# How an antibody Fv meets a DUF3224 domain: notes on one interface

The target is a DUF3224 domain-containing protein from Archangium, and the binder is an antibody Fv, a heavy variable domain (H:) paired with a light one (L:). No laboratory measurement stands behind these notes: the structures and every effect on binding come from computed predictions.

Target sequence: METTREVKAVFSISGWDEQPYAETDGVKLAKARYTKSYRGDLEGASVTESLMVYCTEGSATFVELERFEGRVLGRSGSFVIHSEGEYRAGFADSRGHIVPGTGTGELRTLTGETPYRAGHAPEHPVVFRLAFT

Starting binder, heavy then light chain: VH: EVQLVQSGAEVKKPGESLKISCKGSGYISIFDFDGWVRQMPGKGLEWMGVIYIYDSDIRYSPSFQGQVTISADKSISTAYLQWSSLKASDTAMYYCARGGPGGSDDNIIHAMKVWGKGTTVTVSS VL: QSVLTQPPSASGTPGQRVTISCSGSSSNIGRFDVYWYQQLPGTAPKLFIYRNNNRPSGVPDRFSGSKSGTSASLAISGLRSEDEADYYCAAWDSSLLLWVFGTGTKVTVL

Predicted starting complex, target first:
Amino acid sequence: METTREVKAVFSISGWDEQPYAETDGVKLAKARYTKSYRGDLEGASVTESLMVYCTEGSATFVELERFEGRVLGRSGSFVIHSEGEYRAGFADSRGHIVPGTGTGELRTLTGETPYRAGHAPEHPVVFRLAFT
Amino acid sequence: EVQLVQSGAEVKKPGESLKISCKGSGYISIFDFDGWVRQMPGKGLEWMGVIYIYDSDIRYSPSFQGQVTISADKSISTAYLQWSSLKASDTAMYYCARGGPGGSDDNIIHAMKVWGKGTTVTVSS
Amino acid sequence: QSVLTQPPSASGTPGQRVTISCSGSSSNIGRFDVYWYQQLPGTAPKLFIYRNNNRPSGVPDRFSGSKSGTSASLAISGLRSEDEADYYCAAWDSSLLLWVFGTGTKVTVL
């Protein structure tokens, strides 16, 4: 059993393609595809597919799959994050984890939690809790 | 397609109040914002502040904090810029601009791609 | 106010290359992408460059951008009379938590 480590990085969102697909009484459903660039203990890029619900009170909820490709603590590979969260009052709060069995290359055994809080600034610090098992 | 239609030119006296408007259209995401930009005669562009449309989060440039009020009415897709007491130095062109991915095929989220034609405000006695 | 500094003017003859500098700091250009806006006389600004070196649809490929350290540059190759305009850089500033504009550069075609 390997020890969980804090993995610190900063990401920025480089593009956001969003398409609404339903709306009833102010409740809007949308799907988005967006890209991130990471620097720090994660170095690389990701593509995220997101399903979103916009609420009438100026909030939203989302579920996402994010595929990262690059390096984690100098180890090269890829993996998938499954996450969900809420947007309210200018901030998205995300809770996620690395999907078991999706790691490739030197990241085959990577696991852990990938929480973050993101506002309107063009970059977002994160502290993930990851382990190589 | 996003369009921004600004209210008409204004001629005012010092001490008077004023509220100008920017009516927008198009799809609204959490990243979409309306920004206000001042351009004094013969001068450059000055960022005044923004309102993030979906959640109404408002940010002011320090030079304009307390000098103007930014607001919106989402039911009519309109953003506002308001003065409680105009000064002659408020004479300028005022642009509104929409940033974010809404109404764009280029995925641009951190730039102002759509601009209104501007509202001329003249303050003189 | 903390702004991005540009030369007040630049000029060239048709066909020449003109460059416009934009000088910032570690709180803006040193960390964040640079954007460029063109303003033709009597009109609203228009986005010409995003994320340092990308062009929106409809902007000619003779416009290009670059960034190094805390400075950025807009280049116009093959200068044309229609390029006579004011050009502004812009970036996010982490101290202000907001966007800032450059001081502007008037390009004149001689």
């Amino acid at each position: 059993m390997e020890t969980t480590r804090e993995v610190k990085a900063v990401f920025s969102i480089s593009g956001w393609d969003e398409q609404p697909y339903a709306e009833t009484d102010g409740v809007k459903l949308a799907k988005a595809r967006y890209t991130k660039s990471y620097r720090g203990d994660l170095e690389g890029a990701s593509v995220t597919e997101s399903l979103m619900v916009y609420c009438t009170e100026g909030s939203a909820t989302f579920v996402e799959l994010e595929r990262f490709e690059g390096r984690v603590l100098g180890r090269s590979g890829s993996f998938v994050i499954h996450s969900e969260g809420e947007y309210r009052a200018g901030f998205a709060d995300s809770r996620g984890h690395i999907v078991p069995g999706t790691g490739t290359g030197e990241l085959r055994t990577l696991t852990g939690e990938t929480p973050y809080r993101a506002g309107h600034a063009p970059e977002h610090p994160v502290v993930f809790r990851l382990a190589f098992t | 397609e996003v369009q921004l239609v600004q209210s008409g030119a204004e001629v005012k006296k010092p001490g008077e109040s004023l509220k100008i408007s920017c009516k927008g259209s198009g799809y609204i995401s959490i990243f979409d914002f309306d920004g206000w930009v001042r351009q004094m005669p013969g001068k450059g562009l000055e960022w005044m502040g923004v309102i993030y449309i979906y959640d109404s989060d408002i940010r002011y440039s320090p030079s304009f904090q307390g000098q103007v009020t930014i607001s919106a009415d989402k039911s009519i897709s309109t953003a506002y810029l308001q003065w409680s007491s105009l000064k002659a130095s408020d004479t300028a062109m005022y642009y509104c601009a929409r940033g974010g991915p809404g109404g764009s095929d280029d995925n641009i989220i951190h730039a102002m791609k759509v601009w209104g034609k501007g509202t001329t405000v003249t303050v003189s006695s | 106010q903390s702004v991005l500094t540009q030369p007040p003017s630049a000029s060239g003859t048709p066909g020449q290359r003109v460059t416009i500098s934009c000088s910032g700091s570690s709180s803006n250009i040193g960390r964040f992408d640079v954007y460029w806006y063109q303003q033709l006389p009597g009109t609203a600004p228009k986005l010409f460059i995003y994320r340092n070196n990308n062009r929106p649809s409809g902007v000619p490929d003779r416009f290009s951008g670059s960034k190094s350290g805390t400075s950025a540059s807009l280049a116009i190759s093959g200068l044309r009379s229609e390029d006579e305009a004011d050009y502004y850089c812009a970036a996010w500033d982490s101290s202000l938590l907001l966007w800032v504009f450059g001081t502007g550069t008037k390009v004149t075609v001689l």

Residues are counted sequentially along each chain, not by an antibody numbering scheme. Residues without a prefix belong to the target.

## The starting interface

The heavy chain does most of the work in the starting pose. In CDR1, H:Tyr27 packs on Glu18, Pro20 and Lys28 and hydrogen-bonds to Glu18, while H:Phe31 packs on Ile13 and Trp16. In CDR2, H:Tyr54 lies against Tyr54, Gly58, Ser59 and Tyr87, and H:Asp55 hydrogen-bonds to Tyr87. In CDR3, H:Pro101 and H:Asn107 meet Trp16. The light chain covers one edge, with L:Phe32 and L:Trp92 on Pro122 and L:Arg31 in a salt bridge with Glu123.

Each mutant below is built on the running best, which changes only when a mutant is predicted to bind better.

## The light-chain edge

The first mutant carries L:F32W, in light CDR1. So, the L:F32W variant versus the running best: the variant is predicted to bind far more weakly. L:Phe32 packs on Pro122 and Glu123; L:Trp32 keeps both and adds Ala121. Elsewhere, H:Ile28 loses its backbone hydrogen bond to Lys28, and L:Arg51 loses its bond to the backbone of Ser14. Perhaps the larger side chain disturbs the fit around it. The running best stays as it was.

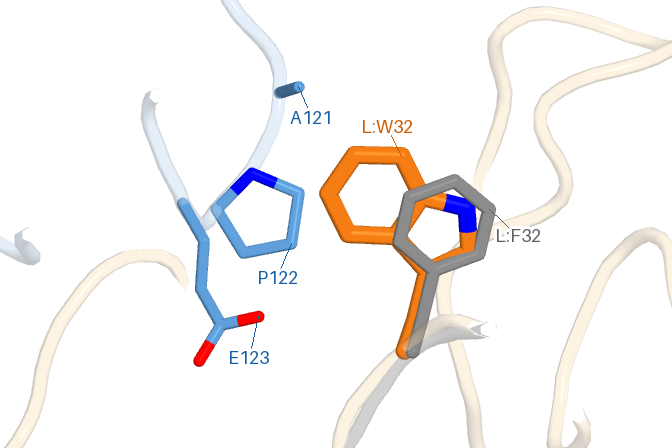
Close-up of L:F32W with target Ala121, Pro122 and Glu123; the old side chain is gray, the new one orange and the target's residues blue. The close-ups each come from a single predicted structure, whose polar contacts are dashed; some don't hold up in repeat predictions, and the text doesn't count them.

The next mutant pairs H:I30V, in heavy CDR1, with L:R51K, in light CDR2. With H:I30V and L:R51K, the association of this binder with the target is predicted to hold at about the same strength, so the running best is kept. H:Val30 retains the contacts of H:Ile30: a backbone hydrogen bond to Tyr54 and packing on Tyr54 and Tyr87. L:Arg51 bonds to the backbone of Ser14, whereas L:Lys51 has only slight contact there. New contacts between heavy CDR2 and His120 may compensate.

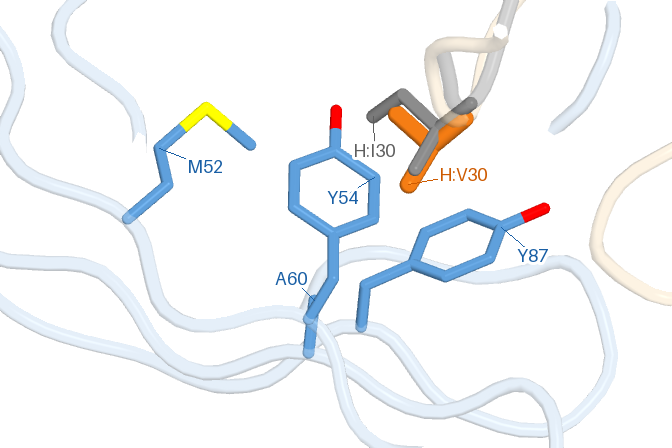
Close-up of H:I30V with target Met52, Tyr54, Ala60 and Tyr87.

## Heavy CDR3 and the neighbouring loops

H:D106K reverses a charge in heavy CDR3. Of the two, the running best and the H:D106K variant, the better predicted binder of the target is the variant, which becomes the new running best. H:Asp106 has no steady contact with the target. H:Lys106 packs on Asp17, and its backbone hydrogen-bonds with the backbone of Trp16. A positive side chain plausibly suits the neighbourhood of Asp17 better than a negative one. The gain comes despite the loss of L:Arg51's bond to Ser14.

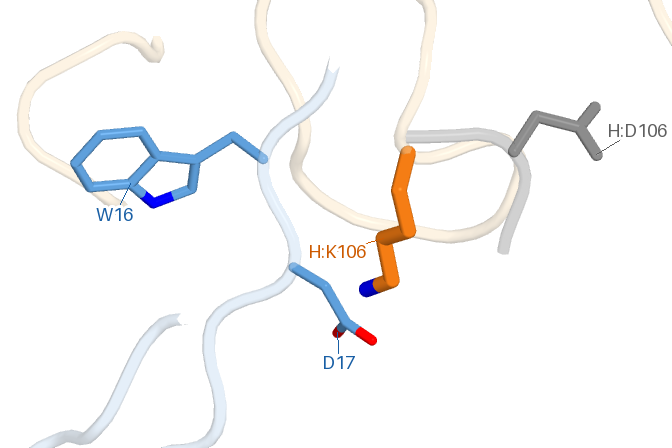
Close-up of H:D106K with target Trp16 and Asp17.

H:Y52H changes a heavy CDR2 residue that faces His120. Binding of the target by this binder after H:Y52H is predicted to remain comparable, and the running best does not change. H:Tyr52 packs on His120; H:His52 does too, and adds a hydrogen bond. Meanwhile H:Tyr54 loses its bond to the backbone of Ser59. Both side chains are aromatic, which may be why either serves here.

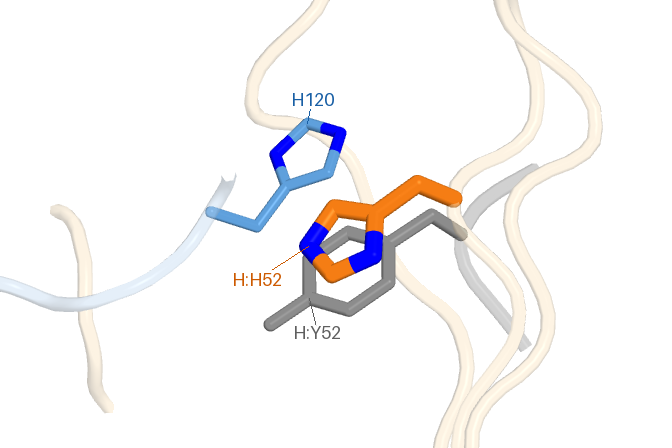
Close-up of H:Y52H with target His120.

L:R31Y returns to light CDR1. The L:R31Y form of the binder is expected to grip the target about as tightly, so the running best stays. In the current pose L:Arg31 only grazes Glu123, without the salt bridge seen at the start. L:Tyr31 makes similarly light contact with Val10, Arg39, Glu123 and Pro125. With so little contact on either side of the swap, a small effect is unsurprising.

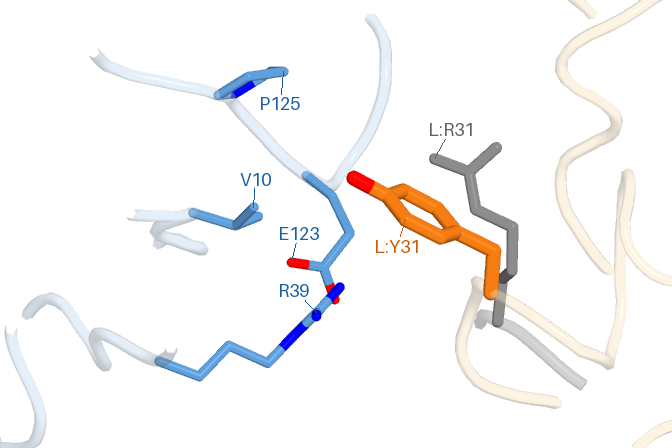
Close-up of L:R31Y with target Val10, Arg39, Glu123 and Pro125.

## The heavy-chain centre

The next mutant combines H:I28Y, in CDR1, with H:I109F, in CDR3. When H:I28Y and H:I109F are introduced into the running best, predicted binding to the target is weakened, and the pair is not carried forward. H:Tyr28 keeps the backbone hydrogen bond to Lys28. H:Phe109 still packs on Ile13 and Trp16 but no longer on Gly15, and H:Tyr27 stops packing on Lys28. A new salt bridge from H:Lys106 to Asp17 does not make up the difference. This mutant alone cannot say which substitution is responsible.

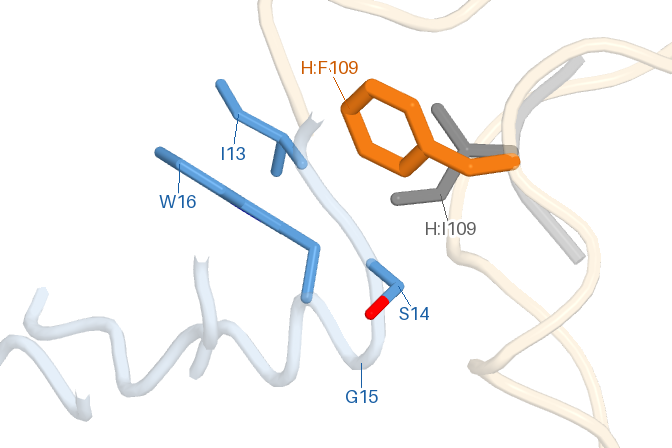
Close-up of H:I109F with target Ile13, Ser14, Gly15 and Trp16.

H:Y54F and H:D57Y both fall in heavy CDR2. So, the H:Y54F, H:D57Y variant versus the running best: the variant is predicted to bind tighter, and it becomes the new running best. H:Tyr54 packs on Tyr54, Gly58 and Ser59 and bonds to the backbone of Cys55 and Ser59. H:Phe54 gives up those bonds, keeps the packing and adds Tyr87. H:Asp57 touches only His120, while H:Tyr57 also covers Ala89 and Gly90. The larger aromatic surface at position 57 may help, but the two substitutions share the credit.

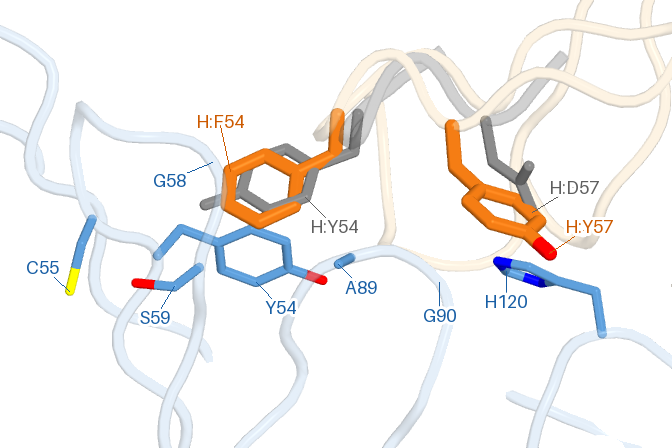
Close-up of H:Y54F and H:D57Y with target Tyr54, Cys55, Gly58, Ser59, Ala89, Gly90 and His120.

H:I28Y now appears alone. With H:I28Y, the association of this binder with the target is predicted to deteriorate, and the running best is retained. H:Ile28 makes a backbone hydrogen bond to Lys28; H:Tyr28 loses it and merely brushes Glu18. Its neighbour H:Tyr27 also loses its hydrogen bond to Glu18 and its packing on Glu18 and Pro20. The bulkier residue may disturb that neighbour.

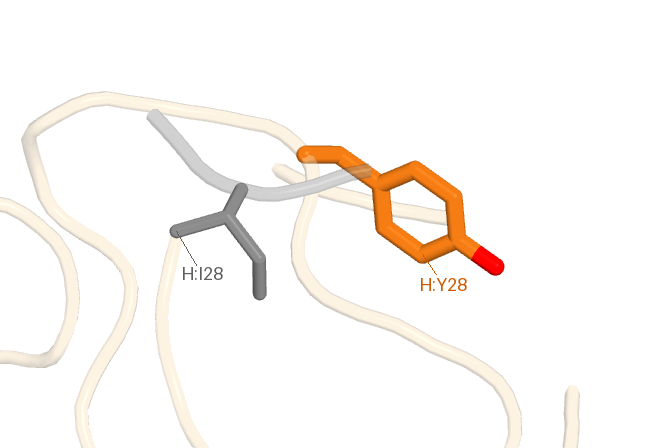
Close-up of H:I28Y, with no target residue close enough to be drawn.

H:F54Q puts a polar, uncharged side chain in heavy CDR2. Of the two, the running best and the H:F54Q variant, the better predicted binder is neither; they come out about the same, and the running best remains. H:Phe54 packs on Tyr54, Gly58, Ser59 and Tyr87, but H:Gln54 only on Tyr54. H:Ile30 gains packing on Trp16 and a backbone bond to Glu18, which may offset the loss.

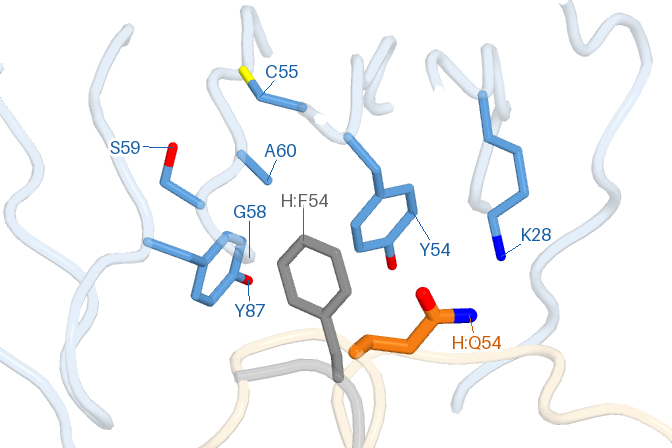
Close-up of H:F54Q with target Lys28, Tyr54, Cys55, Gly58, Ser59, Ala60 and Tyr87.

H:Y57K and H:I109R place two positive charges, one in CDR2 and one in CDR3. Binding of the target by this binder after H:Y57K and H:I109R is predicted to deteriorate greatly, so neither is kept. H:Tyr57 packs on Ala89, Gly90 and His120; H:Lys57 has no steady contact. H:Ile109 packs on Ile13 and Gly15; H:Arg109 makes only slight contact with Trp16. H:Phe31 also leaves Ile13 and Trp16. Charged side chains probably replace nonpolar packing poorly here, though the two effects cannot be separated.

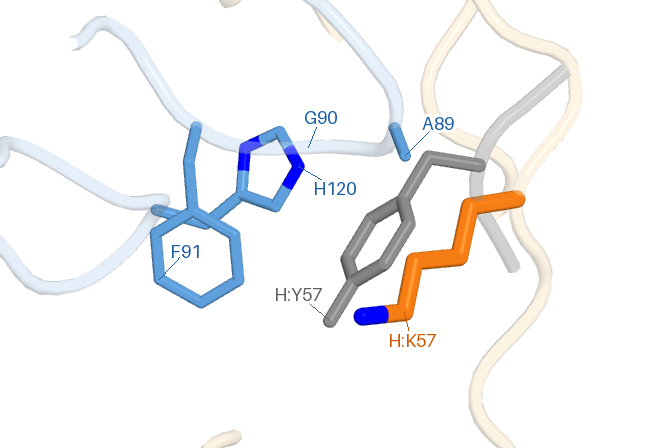
Close-up of H:Y57K with target Ala89, Gly90, Phe91 and His120.

H:F54E and H:P101A come next, in CDR2 and CDR3. The H:F54E, H:P101A form of the binder is expected to grip the target less tightly, and the running best stands. H:Glu54 forms a salt bridge with Lys28 but packs only on Tyr54, losing Gly58, Ser59 and Tyr87. H:Ala101 still packs on Trp16, as H:Pro101 does. The lost packing at position 54 may outweigh the new salt bridge, but the pairing leaves this open.

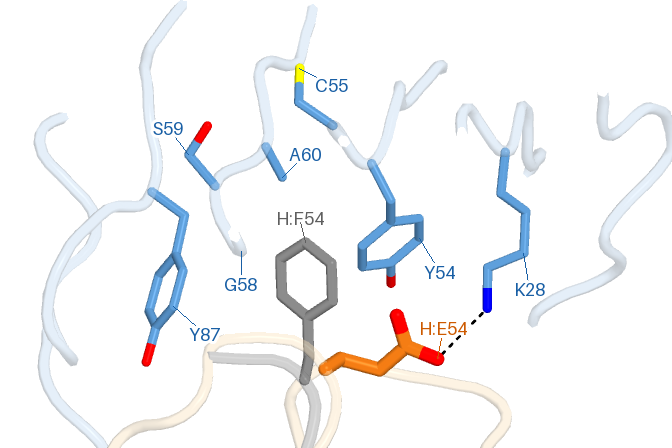
Close-up of H:F54E with target Lys28, Tyr54, Cys55, Gly58, Ser59, Ala60 and Tyr87.

H:Y27K replaces an aromatic residue in heavy CDR1. When H:Y27K is introduced into the running best, predicted binding to the target is weakened, and the substitution is dropped. H:Tyr27 hydrogen-bonds to Glu18 and packs on Glu18, Pro20 and Lys28. H:Lys27 bonds to Gln19 instead and packs only on Pro20. It also brings a positive charge to a site beside Lys28, a likely disadvantage.

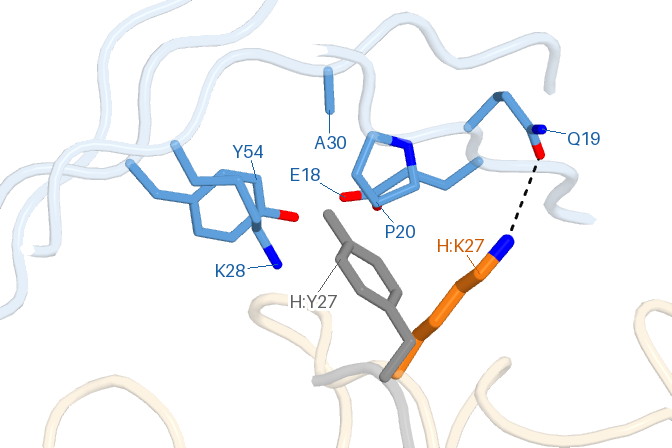
Close-up of H:Y27K with target Glu18, Gln19, Pro20, Lys28, Ala30 and Tyr54.

H:F54D tests a short acidic side chain in heavy CDR2. So, the H:F54D variant versus the running best: the variant is predicted to bind far more weakly, and the running best is unchanged. H:Asp54 packs only on Tyr54. H:Ile30 loses its backbone bond to Tyr54, and H:Tyr57 loses Ala89. H:Gln54 has equally narrow packing yet is predicted to cost little, so the negative charge is a plausible culprit.

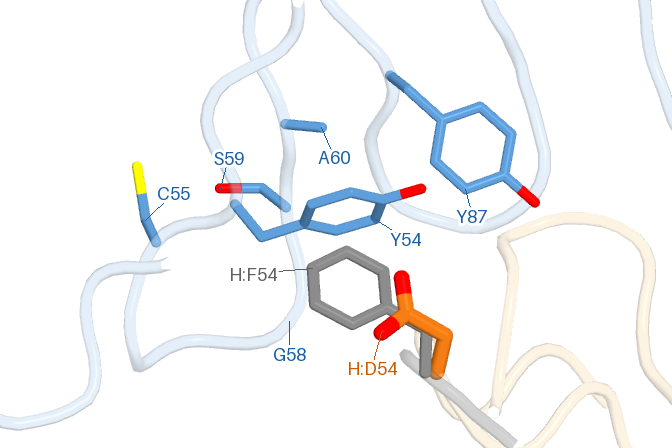
Close-up of H:F54D with target Tyr54, Cys55, Gly58, Ser59, Ala60 and Tyr87.

H:I28L swaps one aliphatic side chain for its isomer in heavy CDR1. With H:I28L, the association of this binder with the target is predicted to deteriorate, and the running best is kept. H:Leu28 loses the backbone hydrogen bond to Lys28 and keeps only a light touch. H:Ile30 loses its backbone bond to Tyr54, and H:Tyr57 its packing on Ala89. The change in side-chain shape may shift the loop.

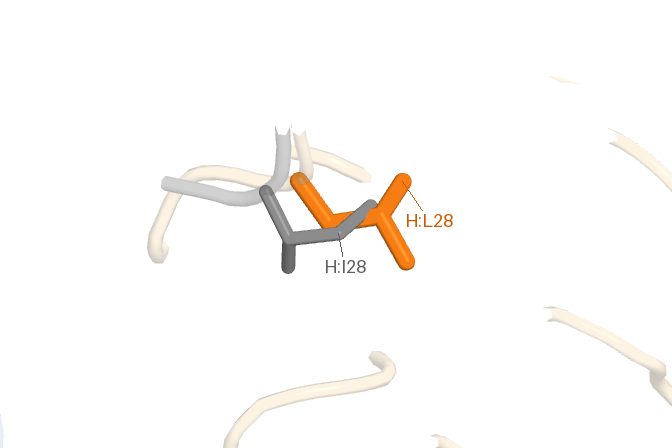
Close-up of H:I28L, with no target residue close enough to be drawn.

## Light CDR3 and heavy CDR1

L:L97D lies in light CDR3. Of the two, the running best and the L:L97D variant, the better predicted binder of the target is the variant, which becomes the new running best. L:Leu97 has no steady contact with the target, and L:Asp97 only skims Ala121. The contacts do not explain the improvement.

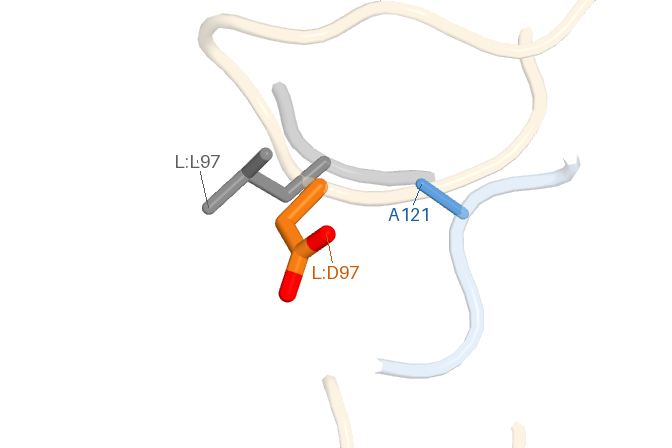
Close-up of L:L97D with target Ala121.

H:F31K places a charge in heavy CDR1. Binding of the target by this binder after H:F31K is predicted to deteriorate, and the running best holds its place. H:Phe31 packs on Ile13 and Trp16; H:Lys31 keeps Trp16 but loses Ile13, and H:Phe54 loses Tyr87. A charged side chain is probably a poor partner for the nonpolar Ile13.

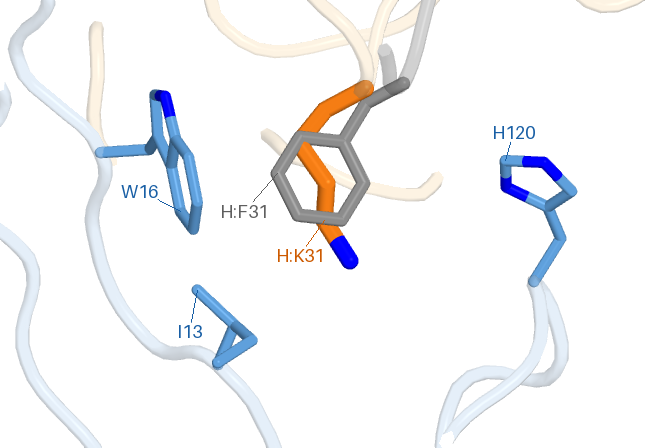
Close-up of H:F31K with target Ile13, Trp16 and His120.

## The best design

The overall best is therefore the binder carrying H:D106K, H:Y54F, H:D57Y and L:L97D. It is predicted to bind far better than the starting design, in a pose modelled with confidence.

Best binder, heavy then light chain: VH: EVQLVQSGAEVKKPGESLKISCKGSGYISIFDFDGWVRQMPGKGLEWMGVIYIFDSYIRYSPSFQGQVTISADKSISTAYLQWSSLKASDTAMYYCARGGPGGSDKNIIHAMKVWGKGTTVTVSS VL: QSVLTQPPSASGTPGQRVTISCSGSSSNIGRFDVYWYQQLPGTAPKLFIYRNNNRPSGVPDRFSGSKSGTSASLAISGLRSEDEADYYCAAWDSSLDLWVFGTGTKVTVL

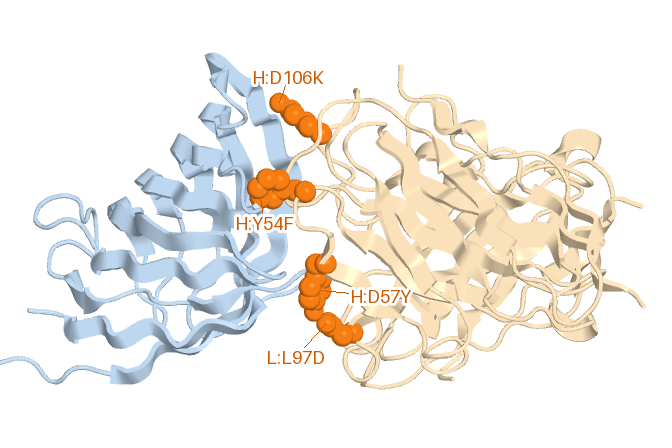
The whole final complex, with the target pale blue, the binder pale orange and the side chains that differ from the start as orange spheres.

## What this target wants from a binder

The predictions favor a heavy chain that carries the centre of the interface on aromatic and aliphatic side chains. Near Glu18, Pro20 and Lys28, they favor Tyr at H:27 over Lys. At H:28 they favor Ile over both Tyr and Leu, and at H:31, against Ile13 and Trp16, Phe over Lys.

At H:54, Phe and Gln are predicted to serve about equally, so polarity alone is tolerated. Acidic residues are best avoided: Asp is predicted to be much worse, and Glu fares worse too, though tested alongside H:P101A. Tyr at H:57 looks favorable for covering Ala89, Gly90 and His120, but it was only ever changed together with another residue. The same caution applies to keeping Ile at H:109.

Charge seems useful at the edge, where Lys at H:106 faces Asp17. On the light chain, Phe at L:32 is preferred to Trp beside Pro122, while L:31 accepts Arg or Tyr. Asp at L:97 is favored for reasons the contacts leave open.